# Side-chain replacements in a minibinder against lactoylglutathione lyase

The starting design is a 65-residue minibinder that lays an opening loop and three helices against its target, lactoylglutathione lyase from Chloroflexota. Every structure and outcome described here is a computational prediction, and none comes from an assay.

Target sequence: MPRLDHVAIVVEDLEAALPFFRDLLGLPLDRVADVPEEEVRVAFFPMGGGEIELVQPTTSDSGVARFLARRGPGLHHICVEVEDLEATLRRLQAAGVQLIHEAPLIGRDGTRYAFIHPKSAFGVLVELYERPRVKEPVVPGEG

Starting design: MKRERRLLTRNGRPTTLERMIDRLWEVHGTGSPDDEAVIREKFNRLMDAIFDEPDMPEIRELLGQ

The predicted pose of the binder on its target:
């Protein structure tokens, strides 16, 4: 069963947005990260097995700031954990869904992942990553 | 020195933005003091190429494909 890992919403002003999400919707705020080297501030709201992220650009000329200036505040991306990434990608590719790269990527943590182009996903950037699987033990001497 | 990660989910996994940034460091990092500025520029260019000025060859080059 696929699981939602997180949803990211770009906002103009995090301080202005927090009362709606934290106080009016009653969502639990976990933390706010200020990351100047990435030119964003992010608020994290854990929800079930995943989370909502509010992303504020902190400068006016970053990629996130340009997204905000051109599209306004709103949904930027979602991230979905899948059980079998290759099977998922084969199904998507057979349906004509465009990846933004040619082959699955592998992170430094060993996680296999891929990105779906927003034009194939109703304007939303989608990350897929593979849930770790239980591997069979390696038996010495078997060839 | 290893780059300190700041954009992690509550389960300690990288967010999508952090995942992209980590990939850019993996593909383009040289160990130079200039790397941070170069990677920031490439991340900002990647976002533009994805959302506003789609350039699939550039996206694939940035991600090391």
């Amino acid at each position: 069963m696929p699981r939602l890992d997180h949803v990211a919403i770009v906002v103009e002003d995090l301080e202005a947005a927090l009362p709606f999400f934290r106080d009016l919707l009653g969502l639990p705020l976990d933390r706010v990260a200020d990351v100047p080297e990435e030119e964003v501030r992010v608020a994290f709201f854990p929800m079930g097995g995943g989370e909502i992220e509010l992303v504020q650009p902190t400068t006016s000329d970053s990629g996130v700031a340009r997204f905000l200036a051109r599209r306004g505040p709103g949904l930027h991306h979602i991230c979905v954990e899948v059980e079998d990434l290759e099977a998922t990608l084969r199904r998507l590719q057979a349906a004509g869904v465009q990846l933004i790269h040619e082959a699955p990527l592998i992170g430094r943590d060993g996680t296999r992942y891929a990105f779906i182009h927003p034009k194939s996903a109703f304007g939303v950037l989608v990350e897929l990553y593979e849930r770790p699987r239980v591997k069979e033990p390696v038996v010495p001497g078997e060839g | 020195m290893k780059r300190e990660r700041r954009l992690l989910t509550r389960n300690g996994r990288p967010t999508t933005l952090e995942r992209m940034i980590d990939r850019l460091w993996e593909v383009h990092g040289t160990g130079s003091p200039d790397d941070e500025a170069v990677i920031r520029e490439k991340f900002n260019r990647l976002m533009d190429a994805i959302f506003d000025e789609p350039d699939m060859p550039e996206i694939r080059e940035l991600l090391g494909q």

The binder's opening loop runs along the target strands bearing Arg31, Val35 and Glu51. Helix 1 rests on the target's His6, His77, Phe115 and Glu127, also in strands. Helix 2 follows the target helix from Gly63 to Arg71, and helix 3 meets the target loop around Ile100.

Each design alters the template, meaning the best design so far, which is initially the starting sequence.

## P54D

Problem: Binder Pro54, in the loop after helix 2, only grazes the target's His117 and Lys119. What does aspartate do here?

Solution: The design is superior by the score and becomes the template. Asp54 forms a salt bridge with target Lys119, while binder Arg60 trades its bridge to target Glu102 for backbone hydrogen bonds. The gain may come from the new charge pair or simply from freeing the loop of proline's rigidity.

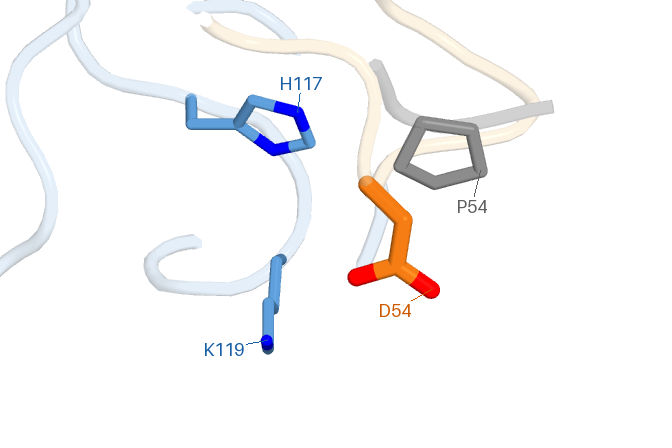
P54D beside target His117 and Lys119, with the old side chain gray, the new one orange and target residues blue. Here and below, any dashes link polar atoms that lie close in one sampled model; the text counts only contacts that most of the models share.

## E53D

Problem: Binder Glu53, in helix 2, brushes the same target residues, His117 and Lys119. Does a shorter acid matter?

Solution: The score is essentially unchanged, and the template stays. Asp53 makes no lasting target contact, which suggests that this position lies at the margin of the interface.

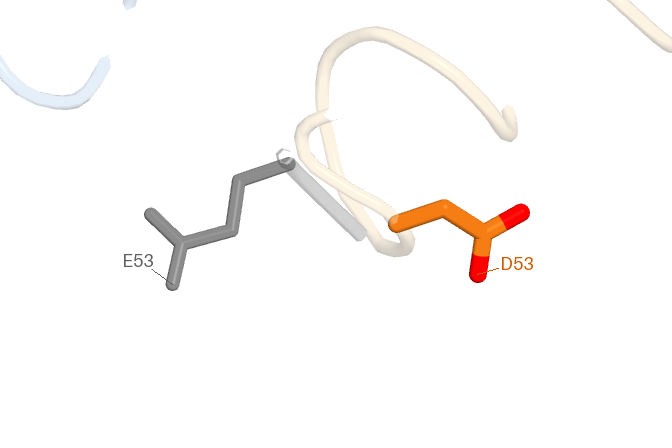
E53D, with the old binder laid onto the new pose and no target residue near enough to draw.

## R3E

Problem: In the template, Arg3 of the binder's opening loop lightly touches target Glu37 and Arg108. What follows from reversing its charge?

Solution: The design ties with the template and is not kept. Glu3 finds no steady partner, and the arginine probably contributes little in this pose.

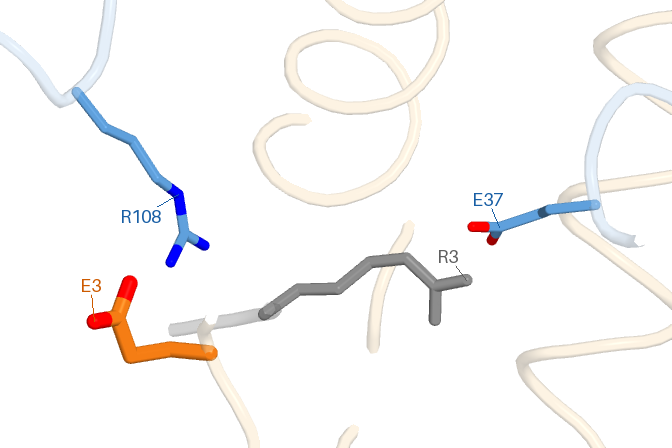
R3E with target Glu37 and Arg108.

## E26I

Problem: Binder Glu26, in helix 1, just reaches target Ile106. How does a hydrophobic isoleucine fare?

Solution: By the score the two are comparable, so Glu26 remains. Ile26 lies against target Arg108, a contact that may be too peripheral to matter.

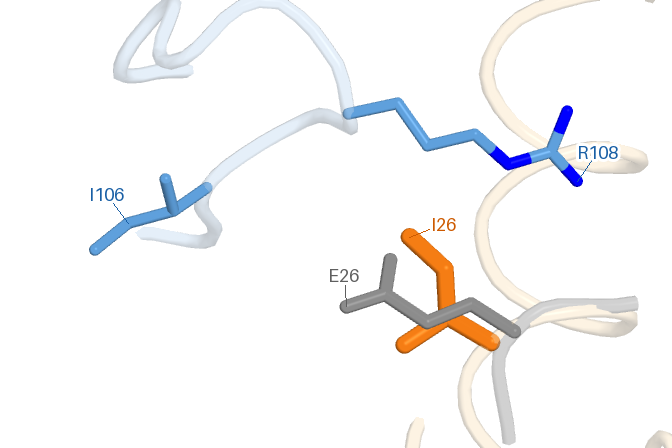
E26I with target Ile106 and Arg108.

## I50S

Problem: Binder Ile50, in helix 2, nestles against target Ile100 and Pro118, and its backbone hydrogen-bonds to His117. What happens with serine?

Solution: This design is inferior by the score, and the template keeps Ile50. Ser50 only skims target His117 and Pro118. A small polar side chain probably leaves this hydrophobic patch poorly covered.

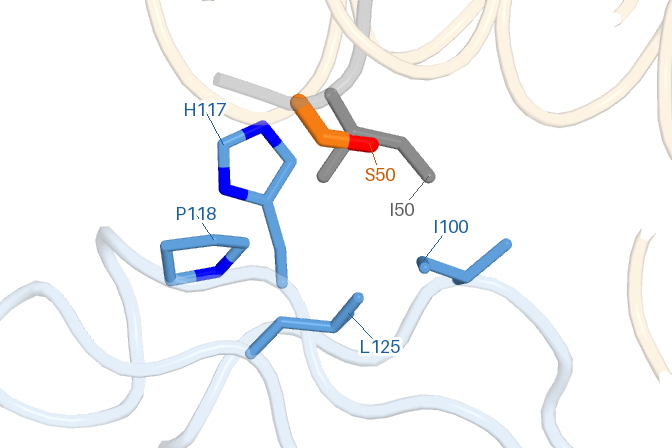
I50S among target Ile100, His117, Pro118 and Leu125.

## R10S

Problem: Binder Arg10, in the opening loop, leans on target Pro46 and makes a backbone hydrogen bond to Glu51. What does serine do at this position?

Solution: Serine proves superior by the score, and R10S joins P54D in the template. Ser10 preserves those contacts and adds side-chain hydrogen bonds to target Asp30 and Glu51. Its short hydroxyl seems better placed to meet these acids than a long, flexible arginine, despite arginine's complementary charge.

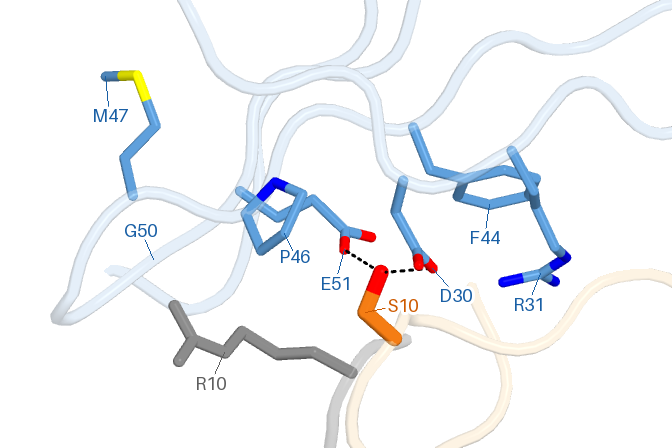
R10S with nearby target residues including Asp30, Pro46 and Glu51.

## D52I

Problem: Binder Asp52, in helix 2, rests against target Arg70 and forms a salt bridge with it. How does an uncharged isoleucine compare?

Solution: It comes out level, leaving the template as it is. Ile52 contacts target Arg66 and Arg70, so packing along the arginines may make up for the missing salt bridge.

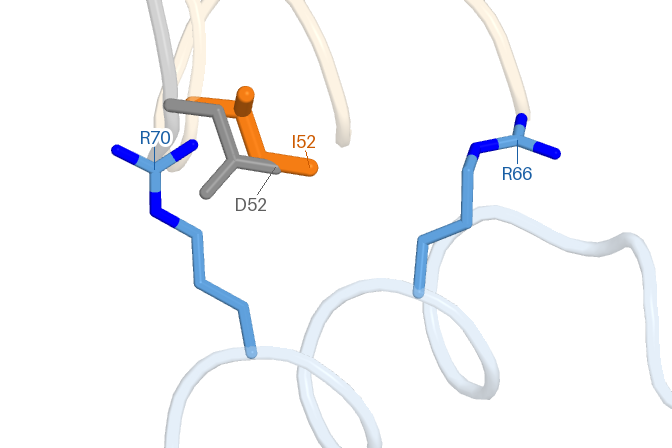
D52I with target Arg66 and Arg70.

## R6V

Problem: Binder Arg6, in the opening loop, lies across target Val35 and Glu37 and pairs with the latter's charge. What is the effect of valine?

Solution: By the score the replacement is inferior, and it is dropped. Val6 merely grazes target Arg108, and binder Arg3 loses its salt bridge to target Glu38. Valine apparently lacks the reach and charge that hold the loop against this acidic stretch.

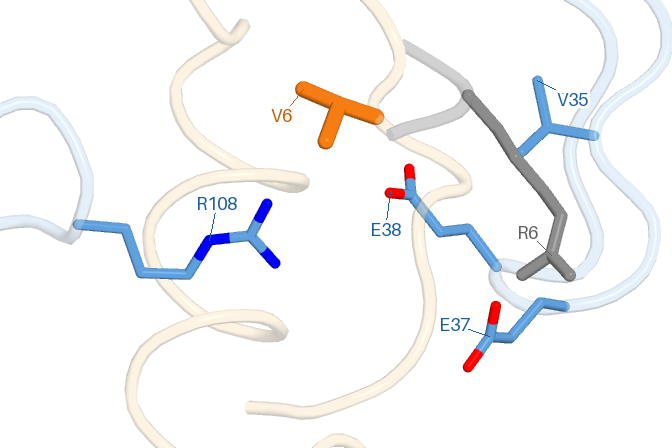
R6V with target Val35, Glu37, Glu38 and Arg108.

## T9R

Problem: Binder Thr9, in the opening loop, has only glancing contact with target residues such as Asp5, Glu51 and Glu53. What does arginine bring?

Solution: The score hardly moves, and Thr9 stays. Arg9 forms salt bridges with target Asp5 and Glu51 and hydrogen-bonds to the backbone of Asp5 and Gly49. The cost of ordering a long side chain and stripping water from the charges may cancel these gains.

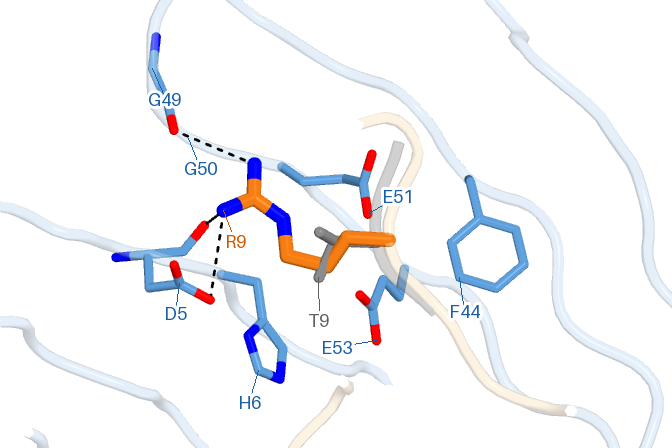
T9R with nearby target residues including Asp5, Gly49 and Glu51.

## D52P

Problem: Binder Asp52 still pairs with target Arg70 from helix 2. What if proline takes its place?

Solution: The result is far inferior by the score and is discarded. Pro52 still touches target Arg70, but binder Phe51 loses its packing and backbone hydrogen bond with target Arg71, and binder Ile50 its bond to target His117. Since isoleucine is tolerated without the salt bridge, the likely cause is that proline distorts the helix and disturbs its neighbours.

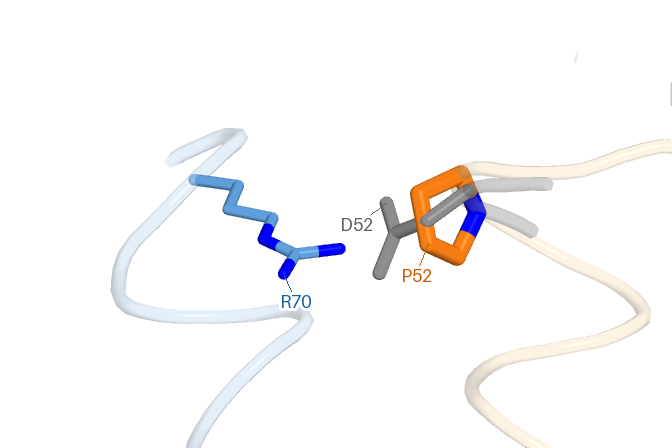
D52P with target Arg70.

## M20F

Problem: Binder Met20, in helix 1, sits on target Phe115 and Leu125. How does phenylalanine compare?

Solution: The designs are about equal by the score, and Met20 is retained. Phe20 meets the same target residues, so the patch appears to accept either nonpolar side chain.

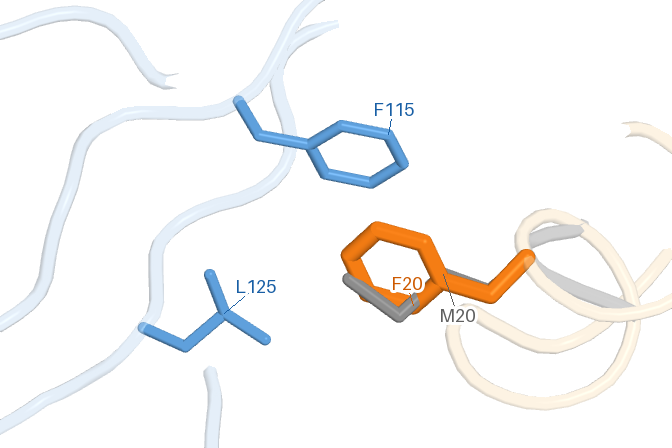
M20F with target Phe115 and Leu125.

## T16N

Problem: Binder Thr16, in helix 1, hydrogen-bonds to target His6 and Glu127, adds a backbone bond to His6, and fits against His77 and Glu127. What happens with asparagine?

Solution: The score marks this design as far inferior, so Thr16 stays. Asn16 keeps the backbone bond, the bond to target Glu127 and the contact with His77, but loses the side-chain bond to His6 and the packing against Glu127. The site seems to need threonine's particular shape and hydroxyl position.

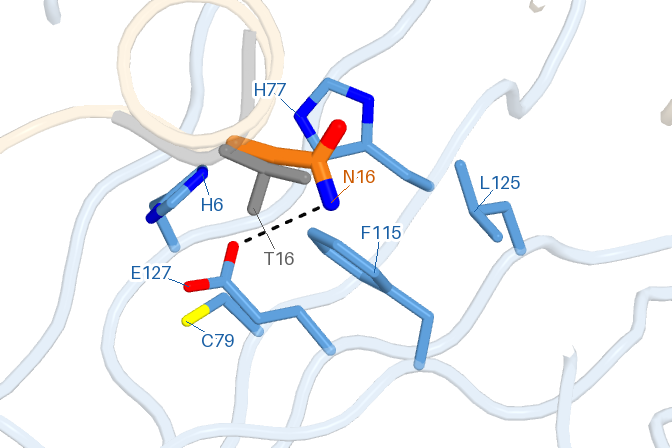
T16N with nearby target residues including His6, His77 and Glu127.

## T16H

Problem: Binder Thr16 again starts out linking target His6 and Glu127 beside His77. What does a histidine ring do there?

Solution: Histidine is also far inferior by the score and is not adopted. Binder His16 presses against target His77, Phe115 and Leu125, with no hydrogen bond to His6 or Glu127. Both replacements suggest that a larger side chain cannot reproduce threonine's compact polar network.

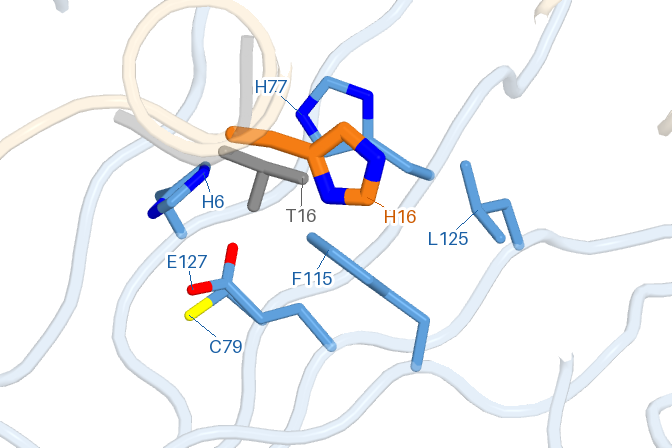
T16H with nearby target residues including His6, His77, Phe115, Leu125 and Glu127.

## F51Y

Problem: Binder Phe51, in helix 2, is surrounded by target Phe67, Arg71, His76, Pro118 and Leu125, with a backbone hydrogen bond to Arg71. What does tyrosine's hydroxyl change?

Solution: The score shows no real difference, and the template keeps Phe51. Tyr51 holds most of the packing and hydrogen-bonds to the side chain and backbone of target His76, but gives up Leu125. The new bonds may just repay the cost of burying a hydroxyl.

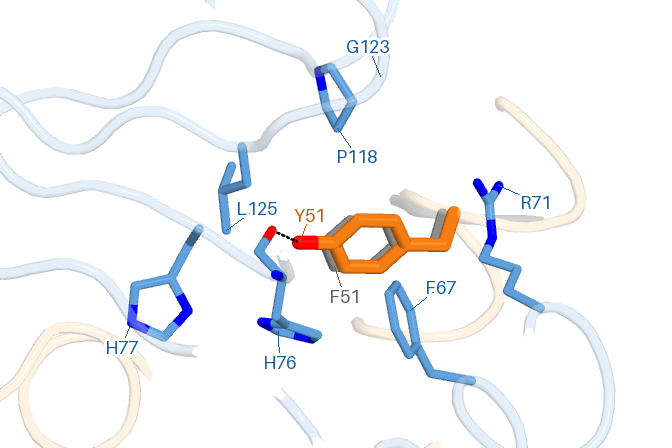
F51Y with nearby target residues including Phe67, Arg71, His76 and Pro118.

## N44Q

Problem: Binder Asn44, in helix 2, lies against target Ser62 and Gly63 and hydrogen-bonds to Glu39 and the Gly63 backbone. How does a longer amide fare?

Solution: Glutamine is inferior by the score and is set aside. Gln44 bonds to the backbone of target Asp61 instead and touches Ser62 and Arg66. The extra methylene probably carries the amide past the partners that asparagine fits.

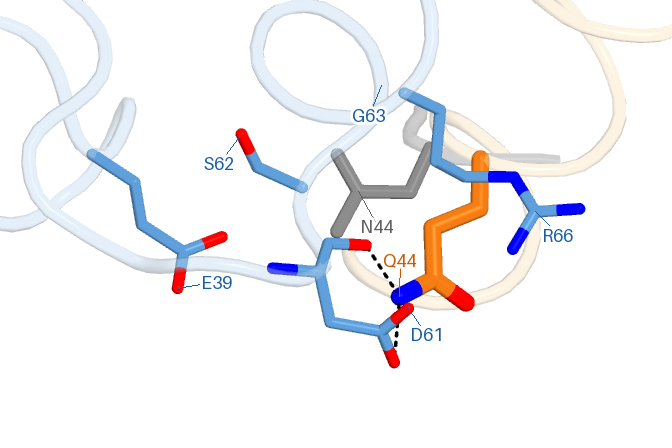
N44Q with target Glu39, Asp61, Ser62, Gly63 and Arg66.

## D54G

Problem: Binder Asp54 now rests against target His117 and Lys119, with a hydrogen bond to the first and a salt bridge to the second. What does glycine do in this loop?

Solution: Glycine is on a par with the template, which keeps Asp54. Gly54 has only faint contact with either target residue. This suggests that the benefit of P54D owes more to removing proline than to adding a charge.

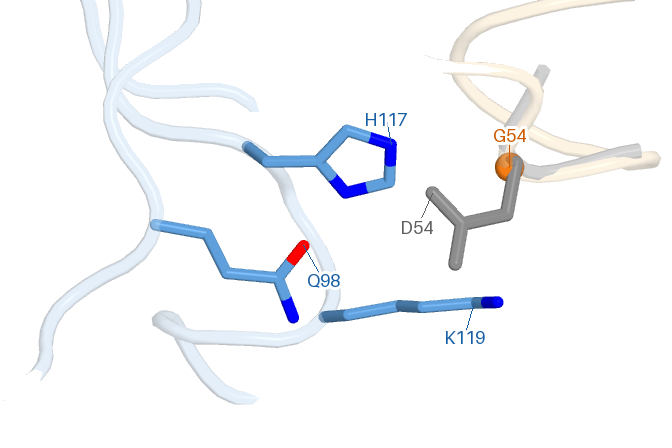
D54G with target Gln98, His117 and Lys119.

## R5S

Problem: Binder Arg5, in the opening loop, lies against target Arg108, with their positive charges close together. What follows from serine?

Solution: By the score this design is superior, and it becomes the template. Ser5 hydrogen-bonds to target Arg108, and binder Ser10 gains packing against target Asp30. Exchanging charge repulsion for a hydrogen bond is the likely benefit.

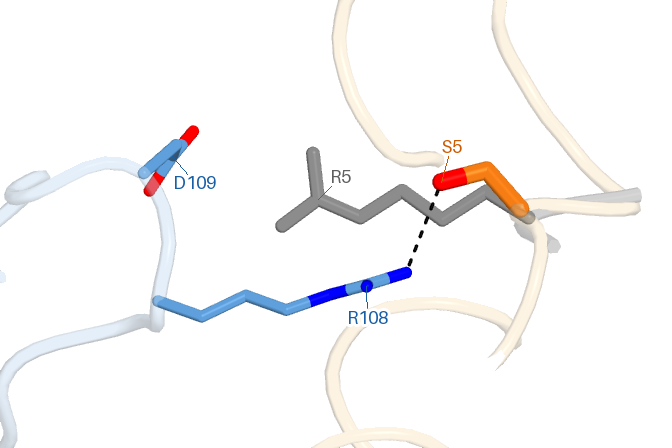
R5S with target Arg108 and Asp109.

## M20Y

Problem: Binder Met20 still covers target Phe115 and Leu125 from helix 1. How does tyrosine fare?

Solution: Tyrosine is far inferior by the score, and Met20 stays. Tyr20 touches the same target residues, so the contacts do not explain the drop. Because phenylalanine is tolerated in an earlier template, the hydroxyl is the suspect, perhaps crowded or buried without a partner.

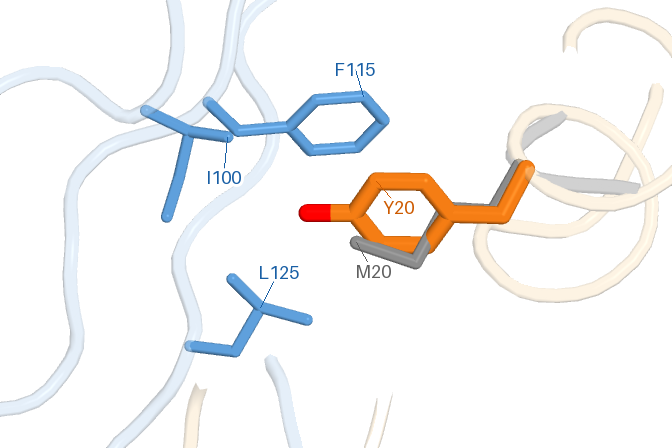
M20Y with target Ile100, Phe115 and Leu125.

## The final design and what the target favors

The best design overall carries R5S, R10S and P54D. It is far superior to the starting design by the score, and its interface is predicted with confidence.

Final design: MKRESRLLTSNGRPTTLERMIDRLWEVHGTGSPDDEAVIREKFNRLMDAIFDEDDMPEIRELLGQ

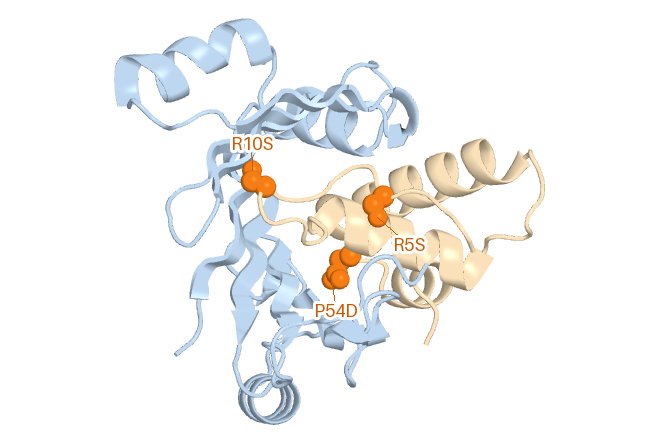
The whole final complex, with the target pale blue, the binder pale orange and the side chains that differ from the start as orange spheres.

The predictions favor a binder with closely fitted polar anchors: threonine at position 16 for target His6 and Glu127, and asparagine at 44 for target Glu39 and Gly63. They also favor hydrophobic cover, with methionine or phenylalanine at 20 over target Phe115 and Leu125, and isoleucine at 50 against target Ile100 and Pro118. Phenylalanine and tyrosine serve about equally at 51, beside target Phe67 and His76.

In the binder's opening loop, the preferred residues are arginine at 6 near target Glu37 and Glu38, serine at 10 for target Asp30 and Glu51, and serine at 5 for target Arg108. The replacements tried at binder positions 3, 9, 26 and 53 make little difference, even when they add salt bridges.

The predictions disfavor proline at binder position 52 or 54, larger polar side chains at 16 or 44, tyrosine at 20, serine at 50, valine at 6, and arginine at 5 or 10.